Biochemist: How does a small protein grip a site that mixes exposed loop and strand backbone with nonpolar and charged side chains? The target is a thioredoxin from Pseudomonadota, and the binder has 63 residues.

Target sequence: MSGKKLTCFKCGQINRVPYDKLGAGPKCGTCGTGLMSGKVAEVDLATFEKAVRNDDVPLVVDFWAPWCGPCRQMAPQYQAAAQDFKGAVRLVKLNTEAHRNAGSKYRIRGIPTMAAFTNGKERARQSGALPKTAIVKWIKASV

Starting binder: QPDYFYRYDPGLTSSERVRLIAADMKQARKYGTDAEWVDMVASTYASLDEEERRQFLRLLAEQ

Structural biologist: Every structure and outcome here is a model's prediction, untested by experiment. Each candidate is built from and compared with the reference, the best design so far. Residues numbered above 63 are always the target's.

Biochemist: With p.Pro2Phe and p.Arg7Tyr, would you call the binder stronger or weaker?

Structural biologist: Stronger, as predicted, so this becomes the reference. The start has no reliable binding pose, whereas now the binder's N-terminal loop sets Phe2 against target Gln73 and Tyr7 against Gly110. Neither mutation can be credited alone.

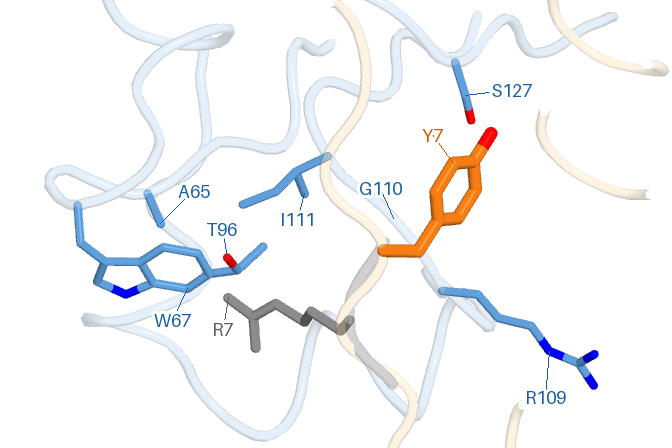
Mutation p.Arg7Tyr, with the old side chain gray, the new one orange, and target residues including Trp67, Arg109 and Gly110 blue. Only one of the repeated predictions is pictured each time, with dashes for its possible hydrogen bonds; a bond that most other predictions lack is treated as absent in the text.

Biochemist: Is p.Asp24Val a gain, a loss or neutral for binding?

Structural biologist: A large predicted loss. Asp24, in the binder's first helix, hydrogen-bonds through its backbone to target Gln126 and rests against Ser127. Valine leaves no dependable pose, perhaps because this spot prefers a polar side chain.

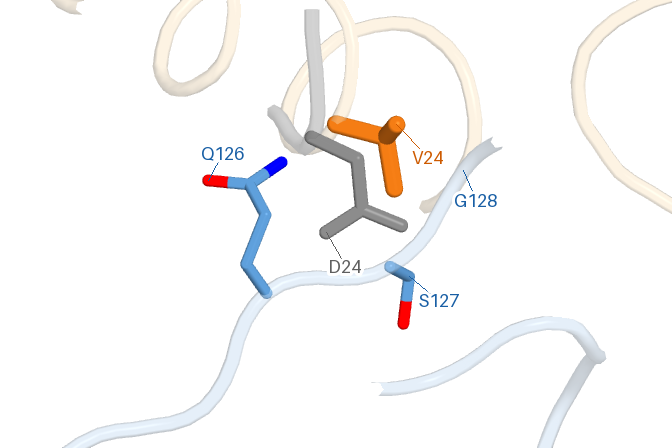
Mutation p.Asp24Val beside target Gln126, Ser127 and Gly128.

Biochemist: Could p.Phe2Asn with p.Tyr4Ile give a tighter hold?

Structural biologist: No, a far looser one is expected. In the reference, Phe2 meets target Gln73, while Tyr4 lies against Ala129 and pairs with its backbone. Without both rings the binder cannot be placed reliably, and either mutation could be responsible.

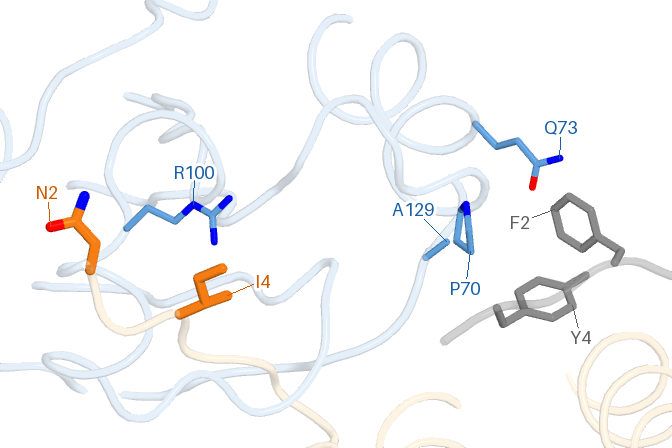
Mutations p.Phe2Asn and p.Tyr4Ile, laid onto the earlier pose, near target Pro70, Gln73 and Ala129.

Biochemist: Relative to the reference, would p.Phe2Met raise or lower binding?

Structural biologist: Raise it greatly, by prediction, and Met2 is carried forward. Methionine only grazes target Gln73, where phenylalanine sits snugly, and binder Tyr8 loses contact with Arg109. These contacts do not explain the gain.

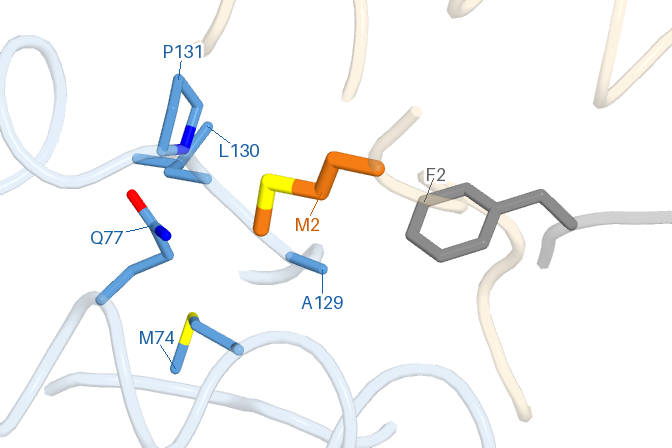
Mutation p.Phe2Met, with the old binder laid onto the new pose, near target Met74, Gln77 and Pro131.

Biochemist: Would p.Tyr6Phe make a stronger or weaker binder?

Structural biologist: Weaker, in the model. Either ring at this loop position lies on target Ser127 and Gly128, and binder Tyr8 regains Arg109. The hydroxyl seems useful, though no contact shows why.

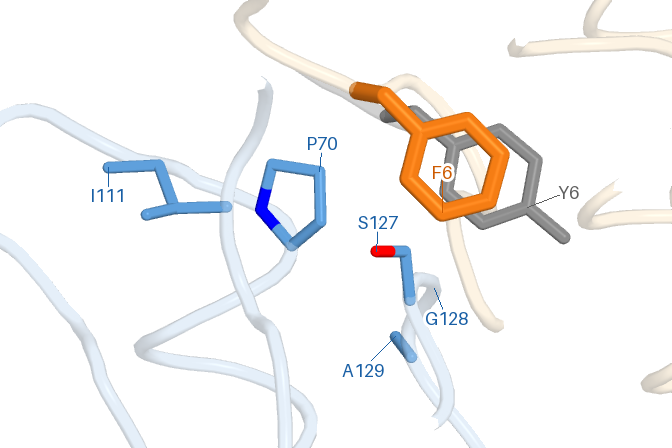
Mutation p.Tyr6Phe near target Pro70, Ser127 and Gly128.

Biochemist: Label p.Phe5Trp with p.Gln27Ala as gain, loss or neutral.

Structural biologist: A large computed loss. Loop residue 5 moves from target Pro70 to Ser127 and Gly128, hydrogen-bonding to the Ser127 backbone, and binder Tyr8 gains a backbone bond with Arg109. In the first helix, alanine gives up Gln27's hydrogen bonds to target Gln126 and the Arg125 backbone. That may outweigh the additions, but neither mutation is isolated.

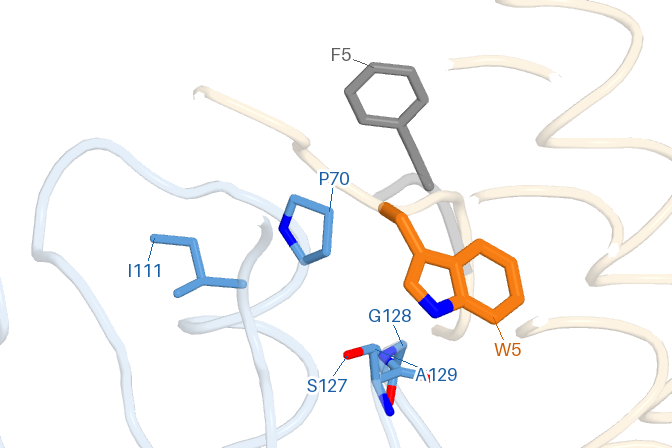
Mutation p.Phe5Trp near target Pro70, Ser127 and Gly128.

Biochemist: Could p.Asp24Leu tighten the hold?

Structural biologist: No, the predicted hold is far looser. Aspartate's contacts with target Gln126 and Ser127 give way to an uncertain pose. Leucine suits helices better than valine, so lost polarity or charge seems the likelier shared problem.

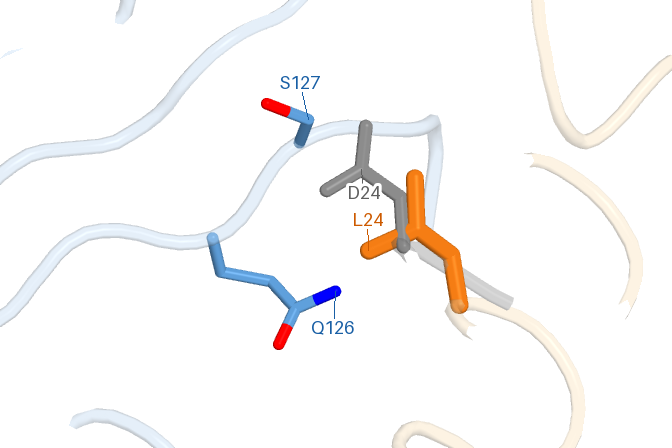
Mutation p.Asp24Leu beside target Gln126 and Ser127.

Biochemist: Would you expect p.Asp9Asn to raise or lower binding?

Structural biologist: Lower it, the model suggests. Asp9, in the binder's loop, leans on target Arg109 and shares a backbone hydrogen bond with it, while asparagine hardly reaches it. Removing a negative charge near arginine may contribute.

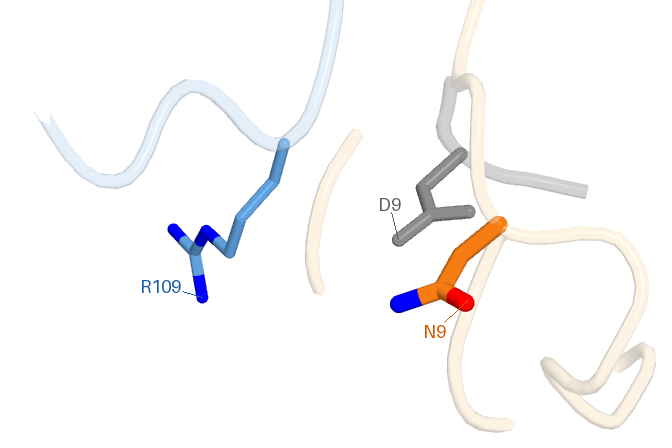
Mutation p.Asp9Asn beside target Arg109.

Biochemist: And p.Asp9Glu, stronger or weaker?

Structural biologist: Predicted weaker. Glutamate keeps the charge, the backbone bond and the contact with target Arg109, so charge alone is insufficient. Aspartate's shorter reach may fit better, though the contacts show no difference.

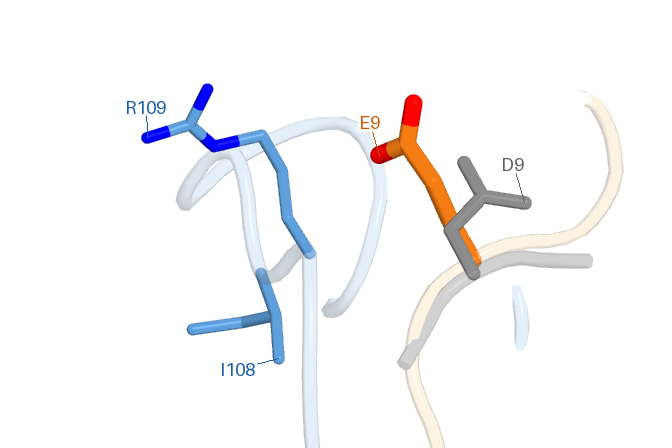
Mutation p.Asp9Glu beside target Ile108 and Arg109.

Biochemist: Does p.Tyr31Ile count as gain, loss or neutral?

Structural biologist: A large modelled loss. Tyr31, in the binder's first helix, nestles against Ala134, Lys137 and Trp138 on a target helix. Isoleucine yields no convincing pose, plausibly because a short, branched side chain cannot cover what the ring does.

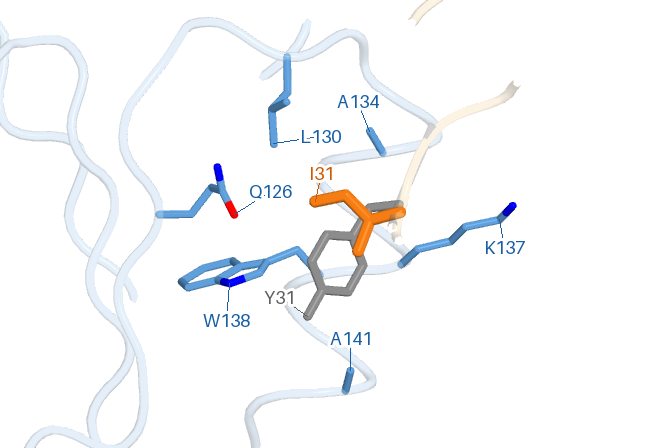
Mutation p.Tyr31Ile near target Ala134, Lys137 and Trp138.

Biochemist: Might p.Leu20Tyr give a tighter grip?

Structural biologist: No, a looser one is predicted. Leu20, also in the first helix, just brushes target Arg109. Tyrosine presses against it and binder Tyr6 gains Cys68, but Asp9 stops resting on Arg109. The ring may crowd that arrangement.

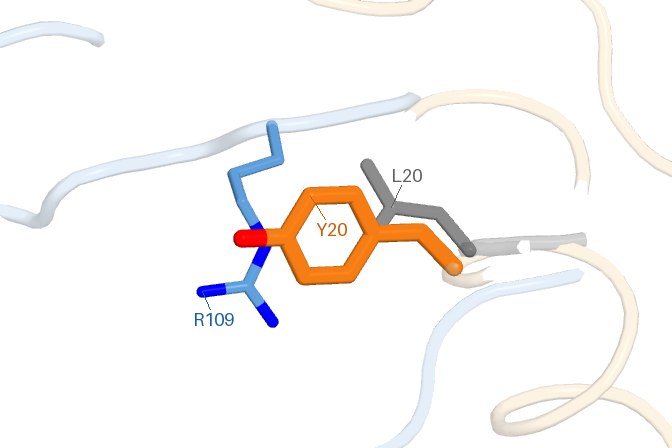
Mutation p.Leu20Tyr beside target Arg109.

Biochemist: Should p.Phe5Arg raise or lower binding?

Structural biologist: Lower it sharply, as computed. Phe5 sits against target Pro70, whereas arginine merely skims Pro70 and Ile111. Binder Glu36 gains a hydrogen bond to Thr133, apparently too little to offset the lost nonpolar contact.

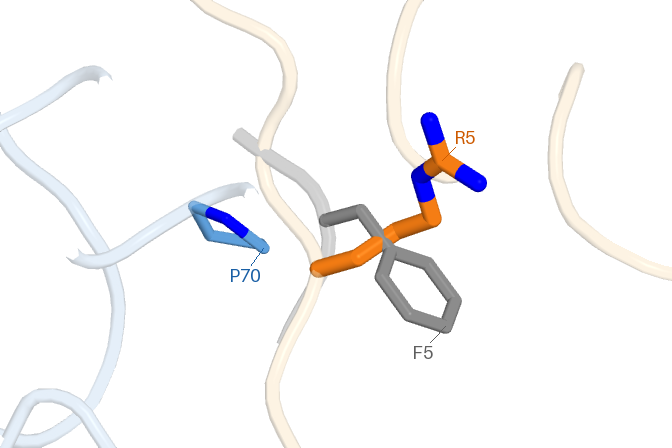
Mutation p.Phe5Arg beside target Pro70.

Biochemist: Is the p.Tyr8Glu candidate stronger or weaker?

Structural biologist: Far weaker, by prediction. In the binder's loop, Tyr8 lies on target Gly110. Glutamate instead meets Trp67 and pairs with the Arg109 backbone, while binder Asp9 loses its packing against Arg109. A flexible, charged side chain probably replaces the ring poorly.

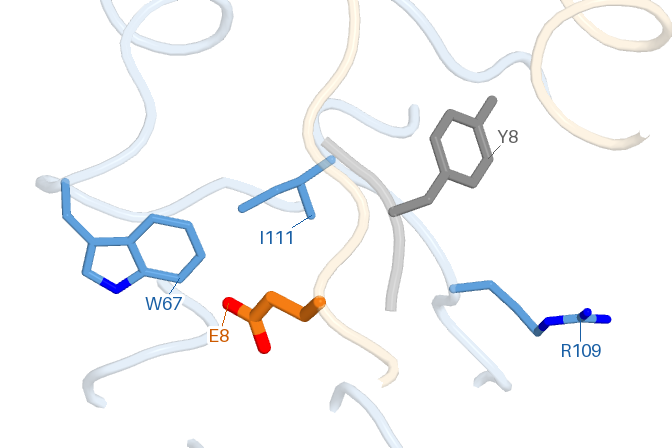
Mutation p.Tyr8Glu, with the old binder laid onto the new pose, near target Trp67, Arg109 and Ile111.

Biochemist: Gain, loss or neutral for p.Leu20Phe?

Structural biologist: A large expected loss. Leucine touches target Arg109 only lightly, yet phenylalanine leaves no trustworthy pose. Both rings fare worse here, suggesting limited room, with tyrosine's polar tip perhaps softening the penalty.

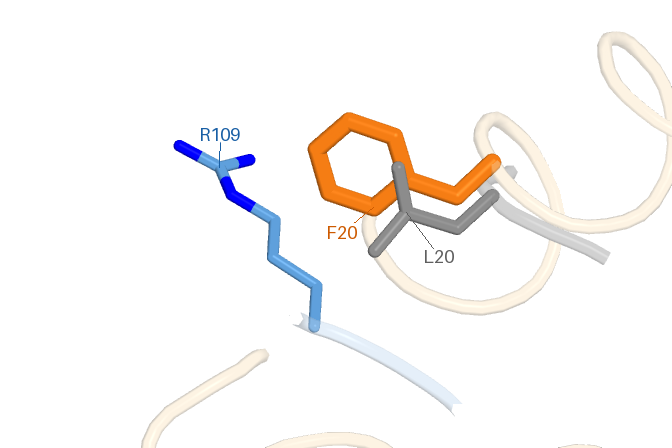
Mutation p.Leu20Phe beside target Arg109.

Biochemist: Could p.Gly32Leu give a tighter hold?

Structural biologist: Yes, a tighter predicted hold, making this the reference. Gly32, in the loop after the first helix, scarcely meets target Ala134. Leucine settles against Pro131, binder Tyr31 gains Ala141, and Tyr8 gains a backbone bond with Arg109. Added nonpolar contact plausibly seats the binder better.

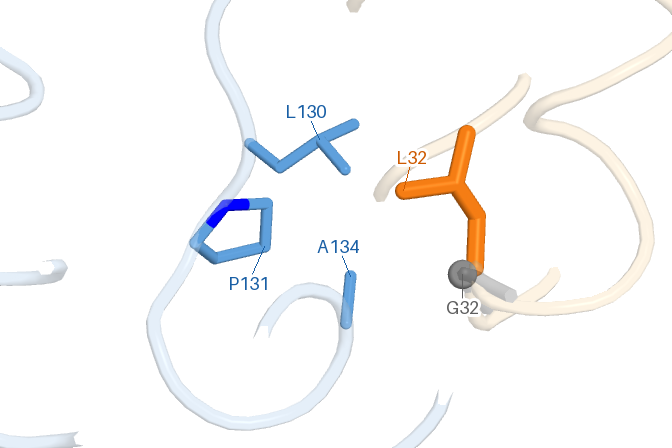
Mutation p.Gly32Leu near target Leu130, Pro131 and Ala134.

Biochemist: Against that reference, would p.Phe5Leu raise or lower binding?

Structural biologist: Lower it, according to the model. Phe5 lies on target Ser127 and Gly128 in this reference, and leucine keeps both contacts. A flat ring may simply cover that stretch better.

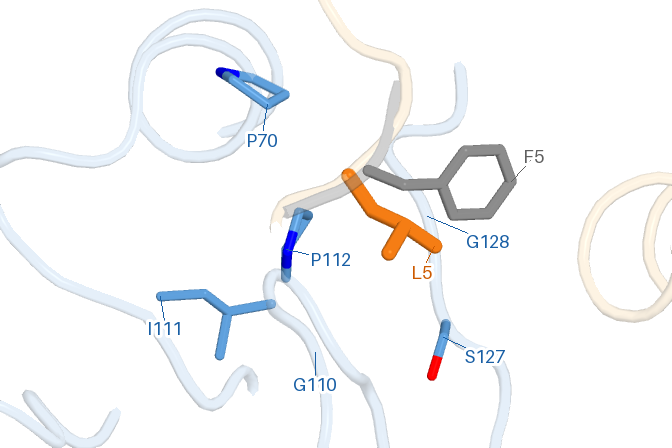
Mutation p.Phe5Leu near target Ile111, Ser127 and Gly128.

Biochemist: Would p.Tyr7Leu with p.Tyr8Phe be stronger or weaker?

Structural biologist: Weaker, as modelled. Leu7 only skirts target Arg109 and Gly110, where Tyr7 rests on Gly110. Phe8 keeps most of Tyr8's contacts but loses Trp67 and the hydrogen bond to the Ile108 backbone, presumably made by the hydroxyl. Binder Tyr4 shifts its packing from Ala129 to Gly128 and bonds to the Ser127 backbone, while Phe5 gains Gly110. The two mutations' effects cannot be separated.

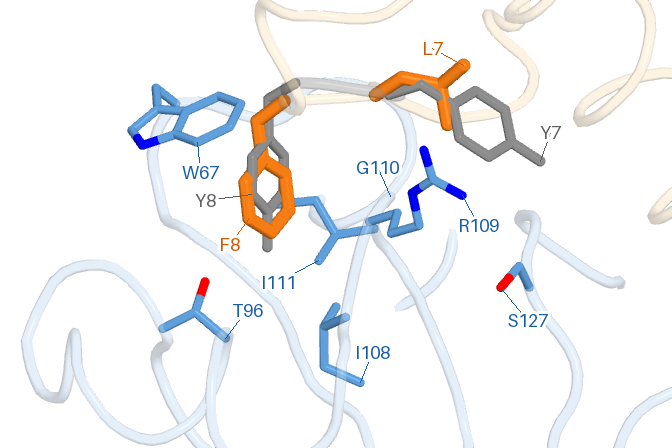
Mutations p.Tyr7Leu and p.Tyr8Phe near target Trp67, Ile108, Arg109 and Gly110.

Biochemist: Which candidate ranks highest overall?

Structural biologist: The one carrying p.Pro2Met, p.Arg7Tyr and p.Gly32Leu. It is predicted to bind far better than the start, with a confidently modelled interface.

Its sequence: QMDYFYYYDPGLTSSERVRLIAADMKQARKYLTDAEWVDMVASTYASLDEEERRQFLRLLAEQ

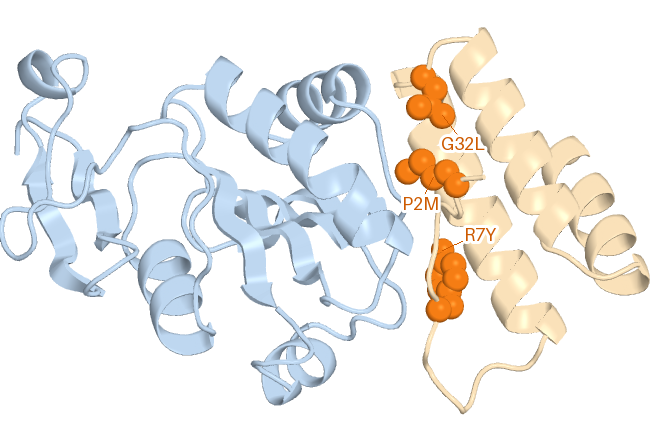
The whole complex, with the target pale blue, the binder pale orange, and side chains that differ from the start as orange spheres.

Biochemist: So what does this target want from a binder?

Structural biologist: The predictions favor an aromatic-rich loop that pairs backbone to backbone with the target: binder Tyr4 with Ala129, Tyr6 with Ile111, and Tyr8 with Arg109. In this pose Tyr6 also covers target Trp67, Cys68 and Pro70, with Phe5 on Ser127 and Gly128, and Tyr7 on Gly110. Methionine is preferred at binder position 2 and aspartate at 9, though the final contacts explain neither.

Further along the binder, they favor polar Asp24 and probably Gln27 facing target Gln126, aromatic Tyr31 against the helix bearing Trp138, and nonpolar Leu32 on Pro131. They disfavor rings at binder position 20, aliphatic side chains at 24 or 31, removing Tyr6's hydroxyl, and replacing the rings at 5 or 8 with charged side chains.